The target was a bacterial anti-sigma factor antagonist.

Target sequence: MSLSIHIDPLEDHWVLKLDGGLDYSECASFRMTVDRVLRDAPPSTIIDLTGVDYLDSSGLGLLLSLSKEYGATGGRLVLVTNEVVDNILELTRLSSIFSTAPGVEEARQMLADTARL

Starting antibody Fv, with each chain numbered sequentially: VH: QVQLVQSGAEVKKPGASVKVSCRASGYTSTRAVISWVRQAPGQGLEWMGWINLNNGDTDYSQKLQGRVTMTTDTSTNTVYMELRTLQSDDTAVYYCARGRAGGKGKSGDYGMSVWGQGTTVTVSS VL: DVVMTQSPLSLPVTLGQPASISCRSSQSLERIFGINYLNWFQQGPGQSPRRLIYKASYRSSGVPDRFSGSGSGTDFTLKISRVEAEDVGVYYCMQNYQSPYTFGGGTKVEIK

This is the structural model for those sequences.
């Protein structure tokens, strides 16, 4: 199972669109990508998971770690989800841990509502 | 929205210094970088350097290193650019421009999205 | 220093017609993720510069969609699909890949 990552490096936030599966074999690659994003991007990021059709415990653990790192920088991480991802978050009792949105525009609004420094 | 308002025109003699201010109004993020760019009469744009508003880091054009200092006053949302040992070829319009710092605050990598109105500095004997 | 070379230096255009401006850098401006650190600015007569394009192809907020940027590595292009009277002025490319940030020499666009 492969994962492709598309980057929109917008001025106020980056959007990372994932397509495929986020599993153990892909986590190292995704981790390297986000480490570079944390270095170079604004402190807010949208991860668009609408193209994700598989997400296991390794992938979930990585998303949790990233959410913690964004919080530590004073920034925000918003996940754009699909039904598959939503069900997994509900089943694992993580739906309240993440900031989630049904679409990228809704995610942008959430970032704008909290972007007061 | 952010607006940048610069101090007024200056006339200086060679050897003097000038200190131009750039005040931000509107919503201002401490993750901003203020760049300074100058334009001699009839000429193009020349980048002078930037100052990171989050941590005070600066990066100056090597051509101007030793003659330029950029500072901030966070209580008034103002950035200052001081250019010392002025010569006639420092005659220019001096602009400040705002960008956004990268996540670690090191890259200073934007992009000058908002510009001040410019400050004319004339150096003549 | 990264040298930025623009062409043409002067570009007389007819209203409603397309225009194209070239910018070349002395080294690649591409970093990780295929992102090119190249910007385009417009300066109208007597005005401050305005950013049109960042990261080679992204339009700044409020910039009309008749402006588009393209290119990668060392070769970049700004296009205006249909020139309007308000598009007159001098256009500059700028690299923010590495210090010192450097501008191209400018392209003067005027209505003929």
């Amino acid at each position: 199972m492969s994962l492709s990552i598309h980057i929109d490096p917008l001025e106020d936030h980056w959007v990372l669109k994932l397509d495929g599966g986020l599993d153990y074999s892909e986590c190292a690659s995704f981790r390297m990508t986000v480490d570079r994003v944390l270095r170079d991007a604004p402190p807010s990021t949208i991860i668009d998971l609408t193209g994700v059709d598989y997400l296991d415990s390794s992938g979930l653990g990585l998303l949790l770690s990233l959410s913690k790192e964004y919080g530590a920088t004073g920034g925000r991480l918003v996940l754009v989800t699909n039904e598959v991802v939503d069900n997994i978050l509900e089943l694992t009792r993580l739906s309240s841990i993440f900031s989630t949105a049904p679409g990228v525009e809704e995610a942008r609004q959430m970032l704008a509502d909290t972007a007061r420094l | 929205q952010v607006q940048l308002v610069q101090s007024g025109a200056e006339v200086k003699k060679p050897g003097a210094s000038v200190k131009v201010s750039c005040r931000a109004s509107g919503y201002t993020s401490t993750r901003a970088v203020i760049s300074w760019v100058r334009q001699a009469p009839g000429q193009g744009l020349e980048w002078m350097g930037w100052i990171n508003l989050n941590n005070g880091d600066t990066d100056y054009s090597q051509k101007l290193q030793g003659r330029v200092t950029m500072t901030t006053d966070t209580s008034t949302n103002t950035v200052y650019m001081e250019l010392r040992t002025l010569q006639s070829d420092d005659t220019a319009v001096y602009y400040c421009a705002r960008g956004r710092a990268g996540g670690k605050g090191k890259s200073g990598d934007y992009g000058m999205s908002v510009w001040g109105q410019g400050t004319t500095v004339t150096v003549s004997s | 220093d990264v040298v930025m070379t623009q062409s043409p230096l002067s570009l007389p255009v007819t209203l409603g017609q397309p225009a194209s401006i070239s910018c070349r850098s002395s080294q690649s401006l591409e970093r990780i993720f295929g992102i090119n650190y190249l910007n385009w600015f417009q300066q109208g007569p007597g005005q401050s510069p305005r950013r049109l394009i960042y990261k080679a192809s992204y339009r700044s907020s409020g910039v009309p969609d008749r402006f588009s940027g393209s290119g990668s590595g060392t070769d970049f292009t700004l296009k205006i699909s249909r020139v309007e009277a308000e598009d007159v002025g001098v256009y500059y490319c700028m690299q923010n890949y590495q210090s010192p940030y450097t501008f191209g020499g400018g392209t003067k666009v005027e209505i003929k």

Every structure and outcome described here was predicted by computation, and none was measured.

## Variant 1: heavy 31, 102 and 103

The changes were heavy R31Y in CDR-H1 and heavy G102S and G103F in CDR-H3. Arg31 had rested against target Pro43 and hydrogen-bonded to the Thr73 backbone. Gly102 had grazed target Arg39 through Ala41, and Gly103 had shared a backbone hydrogen bond with Ala41.

Predicted binding improved, making this the running best. Tyr31 preserved the arginine's contacts, while Ser102 hydrogen-bonded to the target's Arg39 backbone and met Asp40. Phe103 kept the Ala41 bond and reached target Leu38, Pro43, Tyr70, Thr73 and Gly75. Heavy Lys104 also gained a salt bridge to target Glu69, although light Phe33 lost touch with Val37. Firmer anchoring of CDR-H3 probably helped, but no single change could be credited.

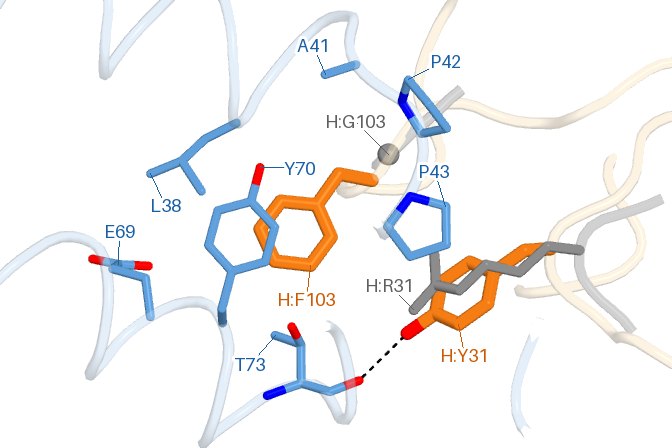
Heavy G103F and R31Y near target Leu38, Pro43 and Thr73, with old side chains gray, new ones orange and target residues blue. Only one of the repeated predictions is pictured each time, with dashes for its possible hydrogen bonds; only those that persist from model to model count as bonds in the text.

## Variant 2: heavy 108, light 37 and 58

Heavy G108D was combined with light Y37N and Y58T. Gly108 and Tyr37 had only brushed target Asp40, whereas Tyr58, in CDR-L2, had hydrogen-bonded to Asp8 and lain across Pro9 and Leu10.

Predicted binding was greatly reduced, and no reliable complex emerged. Threonine was probably too short to replace the tyrosine, and the new aspartate may have repelled Asp40.

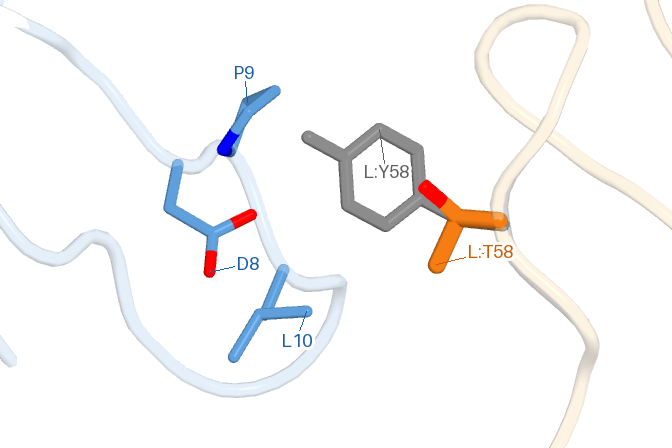
Light Y58T, laid onto the earlier pose, beside target Asp8, Pro9 and Leu10.

## Variant 3: heavy 102 and 103, light 35

Three side chains shrank through heavy S102G, heavy F103A and light I35V. Ser102 had bonded to the target's Arg39 backbone, Phe103 had covered the patch around Leu38 and Pro43, and Ile35, in CDR-L1, had touched Pro9 and Trp14.

The result was a large reduction in predicted binding, with no dependable pose. Losing a hydroxyl and nonpolar surface together may have been too much, though the individual costs were unresolved.

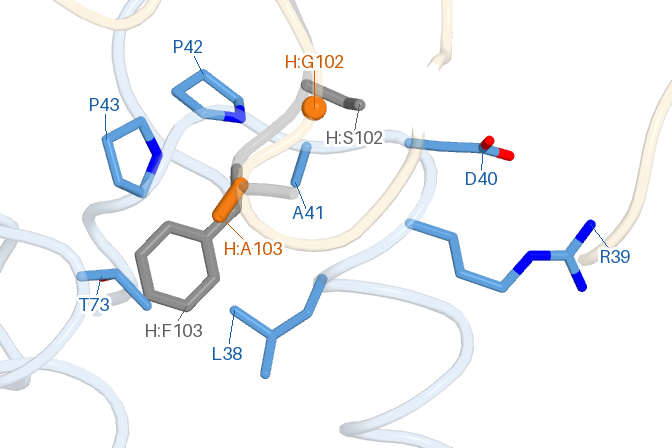
Heavy F103A and S102G beside target Leu38 through Pro43 and Thr73.

## Variant 4: heavy 104, light 33 and 55

This variant carried heavy K104I with light F33M and K55Y. Lys104 had paired with target Glu69 and engaged Leu38 through both packing and a backbone hydrogen bond. Phe33 had sat against target Ile7, Thr33 and Arg36, and Lys55 against Pro9.

Predicted binding was reduced, and the pose became uncertain. Isoleucine could not form the salt bridge, and flexible methionine may have filled the site less well than a rigid ring.

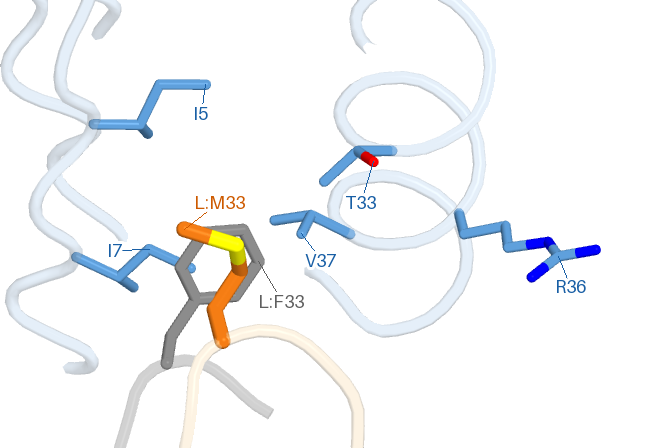
Light F33M among target Ile7, Thr33, Arg36 and Val37.

## Variant 5: heavy 106

Heavy K106R exchanged one positive residue for another in CDR-H3, where Lys106 had made no lasting target contact.

Predicted binding was essentially unchanged, so variant 1 remained the running best. Arg106 just grazed target Arg39, and light Lys55 lost contact with Pro9. A conservative change at the edge of the interface apparently mattered little.

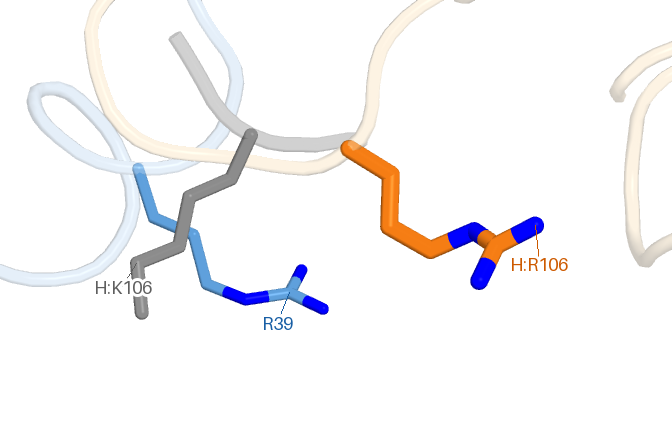
Heavy K106R near target Arg39.

## Variant 6: heavy 100, 103 and 106

Heavy R100L, F103A and K106R all fell in CDR-H3. Arg100 had formed a salt bridge with target Asp12 and a hydrogen bond to the Glu11 backbone. Phe103 had spanned the patch from Leu38 to Tyr70, while Lys106 had no steady partner.

Together they improved predicted binding and were carried forward. Leu100 gave up the polar bonds and nestled against target Asp12 and Pro42. Ala103 still touched Leu38 and Pro43, and its backbone now bonded to Leu38 as well as Ala41. Arg106 had no steady partner either, and light Phe33 regained target Val37. The smaller residue at 103 may have let the loop settle closer. The phenyl ring was thus dispensable here, suggesting that F103A alone did not explain variant 3.

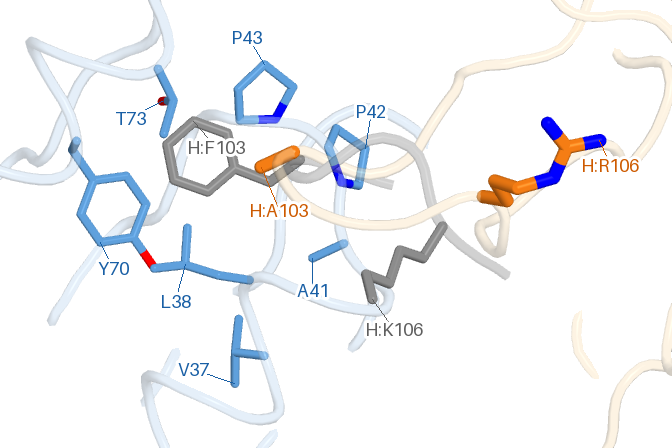
Heavy F103A and K106R with target Leu38, Ala41, Pro43 and Tyr70.

## Variant 7: heavy 102

The sole change was heavy S102L. The serine had hydrogen-bonded to the target's Arg39 backbone and lain against Asp40.

Predicted binding was sharply reduced, leaving no trustworthy pose. Leucine lacked the hydroxyl and was probably too bulky so close to the target backbone.

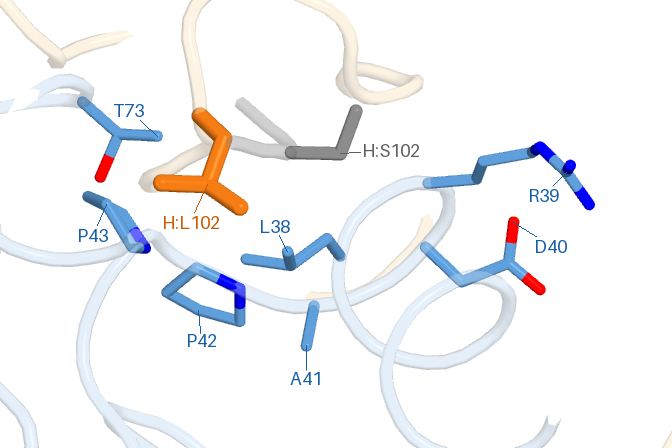
Heavy S102L, laid onto the earlier pose, near target Arg39 and Asp40.

## Variant 8: heavy 104

Heavy K104N replaced the lysine that had contacted target Leu38 and formed the salt bridge with Glu69.

A large reduction in predicted binding followed. Asn104 retained the backbone bond to Leu38 and touched both Leu38 and Arg39, but no longer reached Glu69. Because this change stood alone, it strongly suggested that the lysine's length and charge mattered.

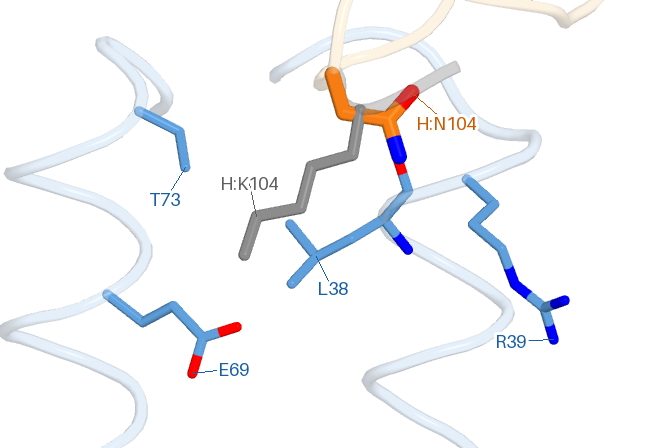
Heavy K104N among target Leu38, Arg39, Glu69 and Thr73.

## Variant 9: heavy 29, light 37 and 54

Heavy S29V accompanied light Y37V and Y54W. Ser29 had touched the target's terminal Arg116 and Leu117, and Tyr37 had lightly met Trp14 and Asp40. Tyr54, a framework residue, had lain along target Leu10 and Glu11, hydrogen-bonding to the latter's backbone.

Predicted binding was much reduced, and the complex could not be placed with confidence. Tryptophan may have crowded the target loop while removing a useful hydroxyl. Light Tyr37 had also been replaced in variant 2, so a supporting role for it remained possible.

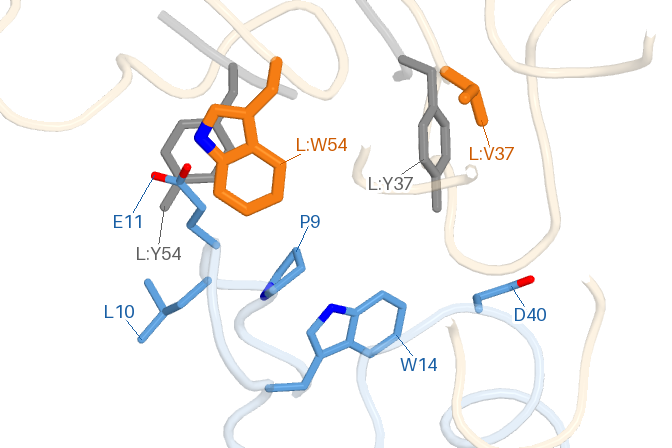
Light Y54W and Y37V near target Leu10, Glu11, Trp14 and Asp40.

## Variant 10: light 32

Light I32W enlarged a CDR-L1 residue that had leaned on the target's helical Arg36.

With predicted binding improved, this became the running best. Trp32 had the same partner, so the contacts alone did not explain the gain. A broad indole ring plausibly covered more of the arginine and might have attracted its positive charge.

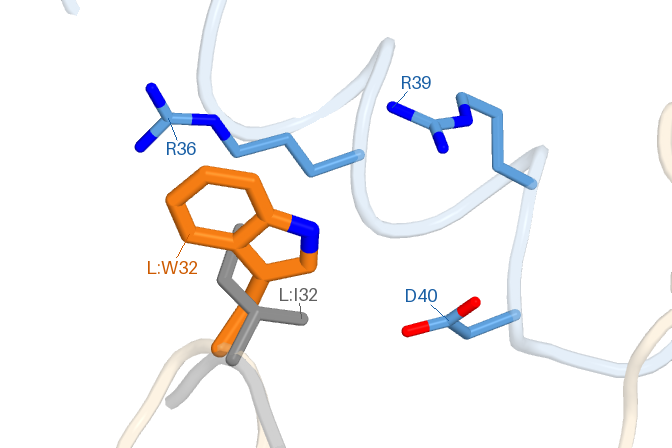
Light I32W beside target Arg36, Arg39 and Asp40.

## Variant 11: heavy 104 and 108, light 32

The changes were heavy K104G, heavy G108Y and light W32V. Lys104 had engaged target Leu38, Glu69 and Thr73, Gly108 had skimmed Asp40, and Trp32 had covered Arg36.

This combination greatly reduced predicted binding. Gly104 kept only the backbone bond to Leu38, Tyr108 found no stable partner, and Val32 left Arg36, merely brushing Asp40. A salt bridge between light Arg31 and target Asp40 also disappeared. Losing two salt bridges and the aromatic contact was the likely cause.

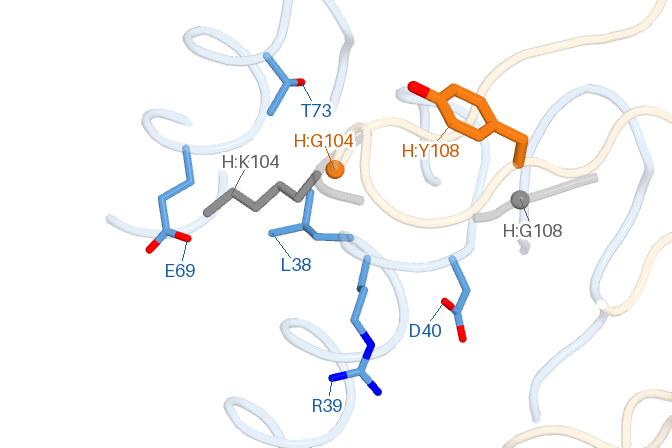
Heavy K104G and G108Y near target Leu38, Asp40 and Glu69.

## Variant 12: heavy 109

Heavy D109L altered a CDR-H3 aspartate that had lacked any consistent target contact.

Predicted binding improved, and the leucine joined the running best. Leu109 settled against target Asp40. It may have helped both by adding contact surface and by removing a negative charge near that acidic residue.

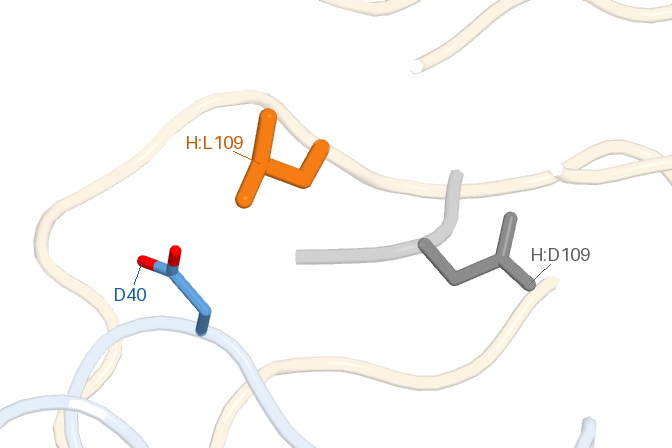
Heavy D109L beside target Asp40, with the old binder laid onto the new pose.

## Variant 13: heavy 31 and 104, light 32

Heavy Y31N and K104V were tested with light W32Q. Tyr31 had touched target Pro43 and Gly74, bonding to the Gly74 backbone. Lys104 had held Leu38 and Glu69, and Trp32 had rested on Arg36.

Predicted binding was reduced. Asn31 kept only Pro43, and Val104 kept Leu38 but lost Glu69. Gln32 made new hydrogen bonds to target Arg36 and Asp40, which apparently did not offset the losses.

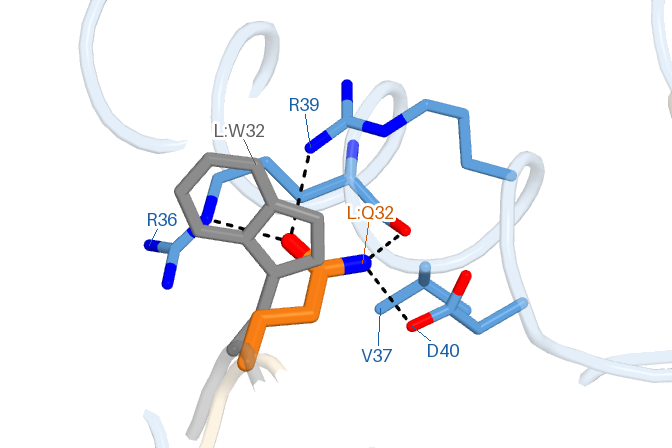
Light W32Q beside target Arg36 and Asp40.

## Variant 14: heavy 102 and 104, light 32

Heavy S102G and K104G came with light W32I. The original residues had respectively engaged the target's Arg39 backbone and Asp40, its Leu38 and Glu69, and its Arg36.

The reduction in predicted binding was large. Gly102 only grazed target Ala41 and Pro42, Gly104 lost the salt bridge, and Ile32 stayed on Arg36. Heavy Ala103 lost Leu38 and heavy Leu100 lost Pro42, while heavy Tyr110 picked up Asp40 and Ala41. With two anchoring side chains gone, CDR-H3 had probably shifted.

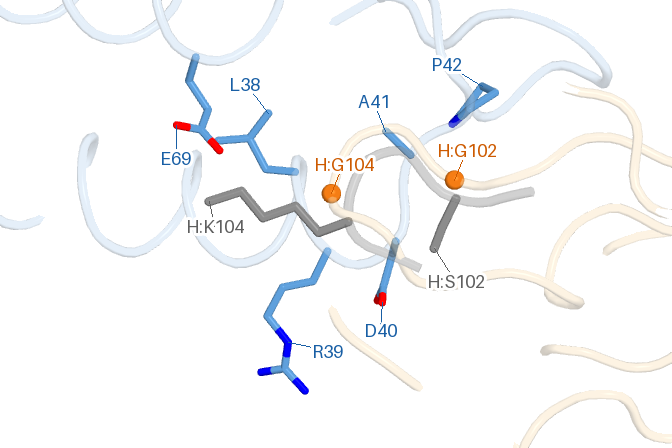
Heavy K104G and S102G near target Leu38 through Pro42 and Glu69.

## The final design

Variant 12 was the overall best, with a confidently modelled interface and predicted binding greatly improved over the start. It carried heavy R31Y, R100L, G102S, G103A, K106R and D109L, plus light I32W.

Final sequence: VH: QVQLVQSGAEVKKPGASVKVSCRASGYTSTYAVISWVRQAPGQGLEWMGWINLNNGDTDYSQKLQGRVTMTTDTSTNTVYMELRTLQSDDTAVYYCARGLASAKGRSGLYGMSVWGQGTTVTVSS VL: DVVMTQSPLSLPVTLGQPASISCRSSQSLERWFGINYLNWFQQGPGQSPRRLIYKASYRSSGVPDRFSGSGSGTDFTLKISRVEAEDVGVYYCMQNYQSPYTFGGGTKVEIK

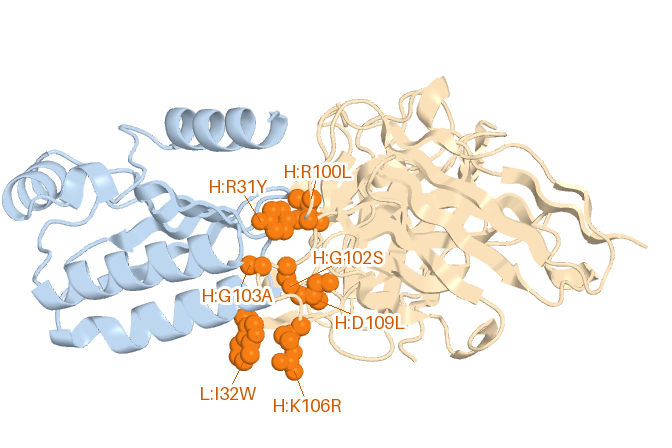
The final complex, with the target pale blue, the binder pale orange and side chains that differ from the start as orange spheres.

The predictions favored a CDR-H3 fitted closely to the backbone of target Leu38 through Ala41. Single changes supported a small hydrogen-bonding residue at heavy 102, a long positive one at heavy 104 for Glu69, leucine over aspartate at heavy 109 near Asp40, and a large aromatic at light 32 against Arg36. Heavy Tyr31, Leu100 and Ala103 suited the region around target Pro42 and Pro43, although they were never tested alone.

The light chain supplied the rest. Phe33 and Ile35 provided nonpolar surface around target Trp14, Tyr54, Lys55 and Tyr58 lined Asp8 through Glu11, and Arg31 and Arg51 paired with Asp40 and Glu11. The predictions argued against bulk at heavy 102, loss of the lysine at heavy 104 and, more tentatively, negative charge near Asp40 or replacement of the light-chain aromatics.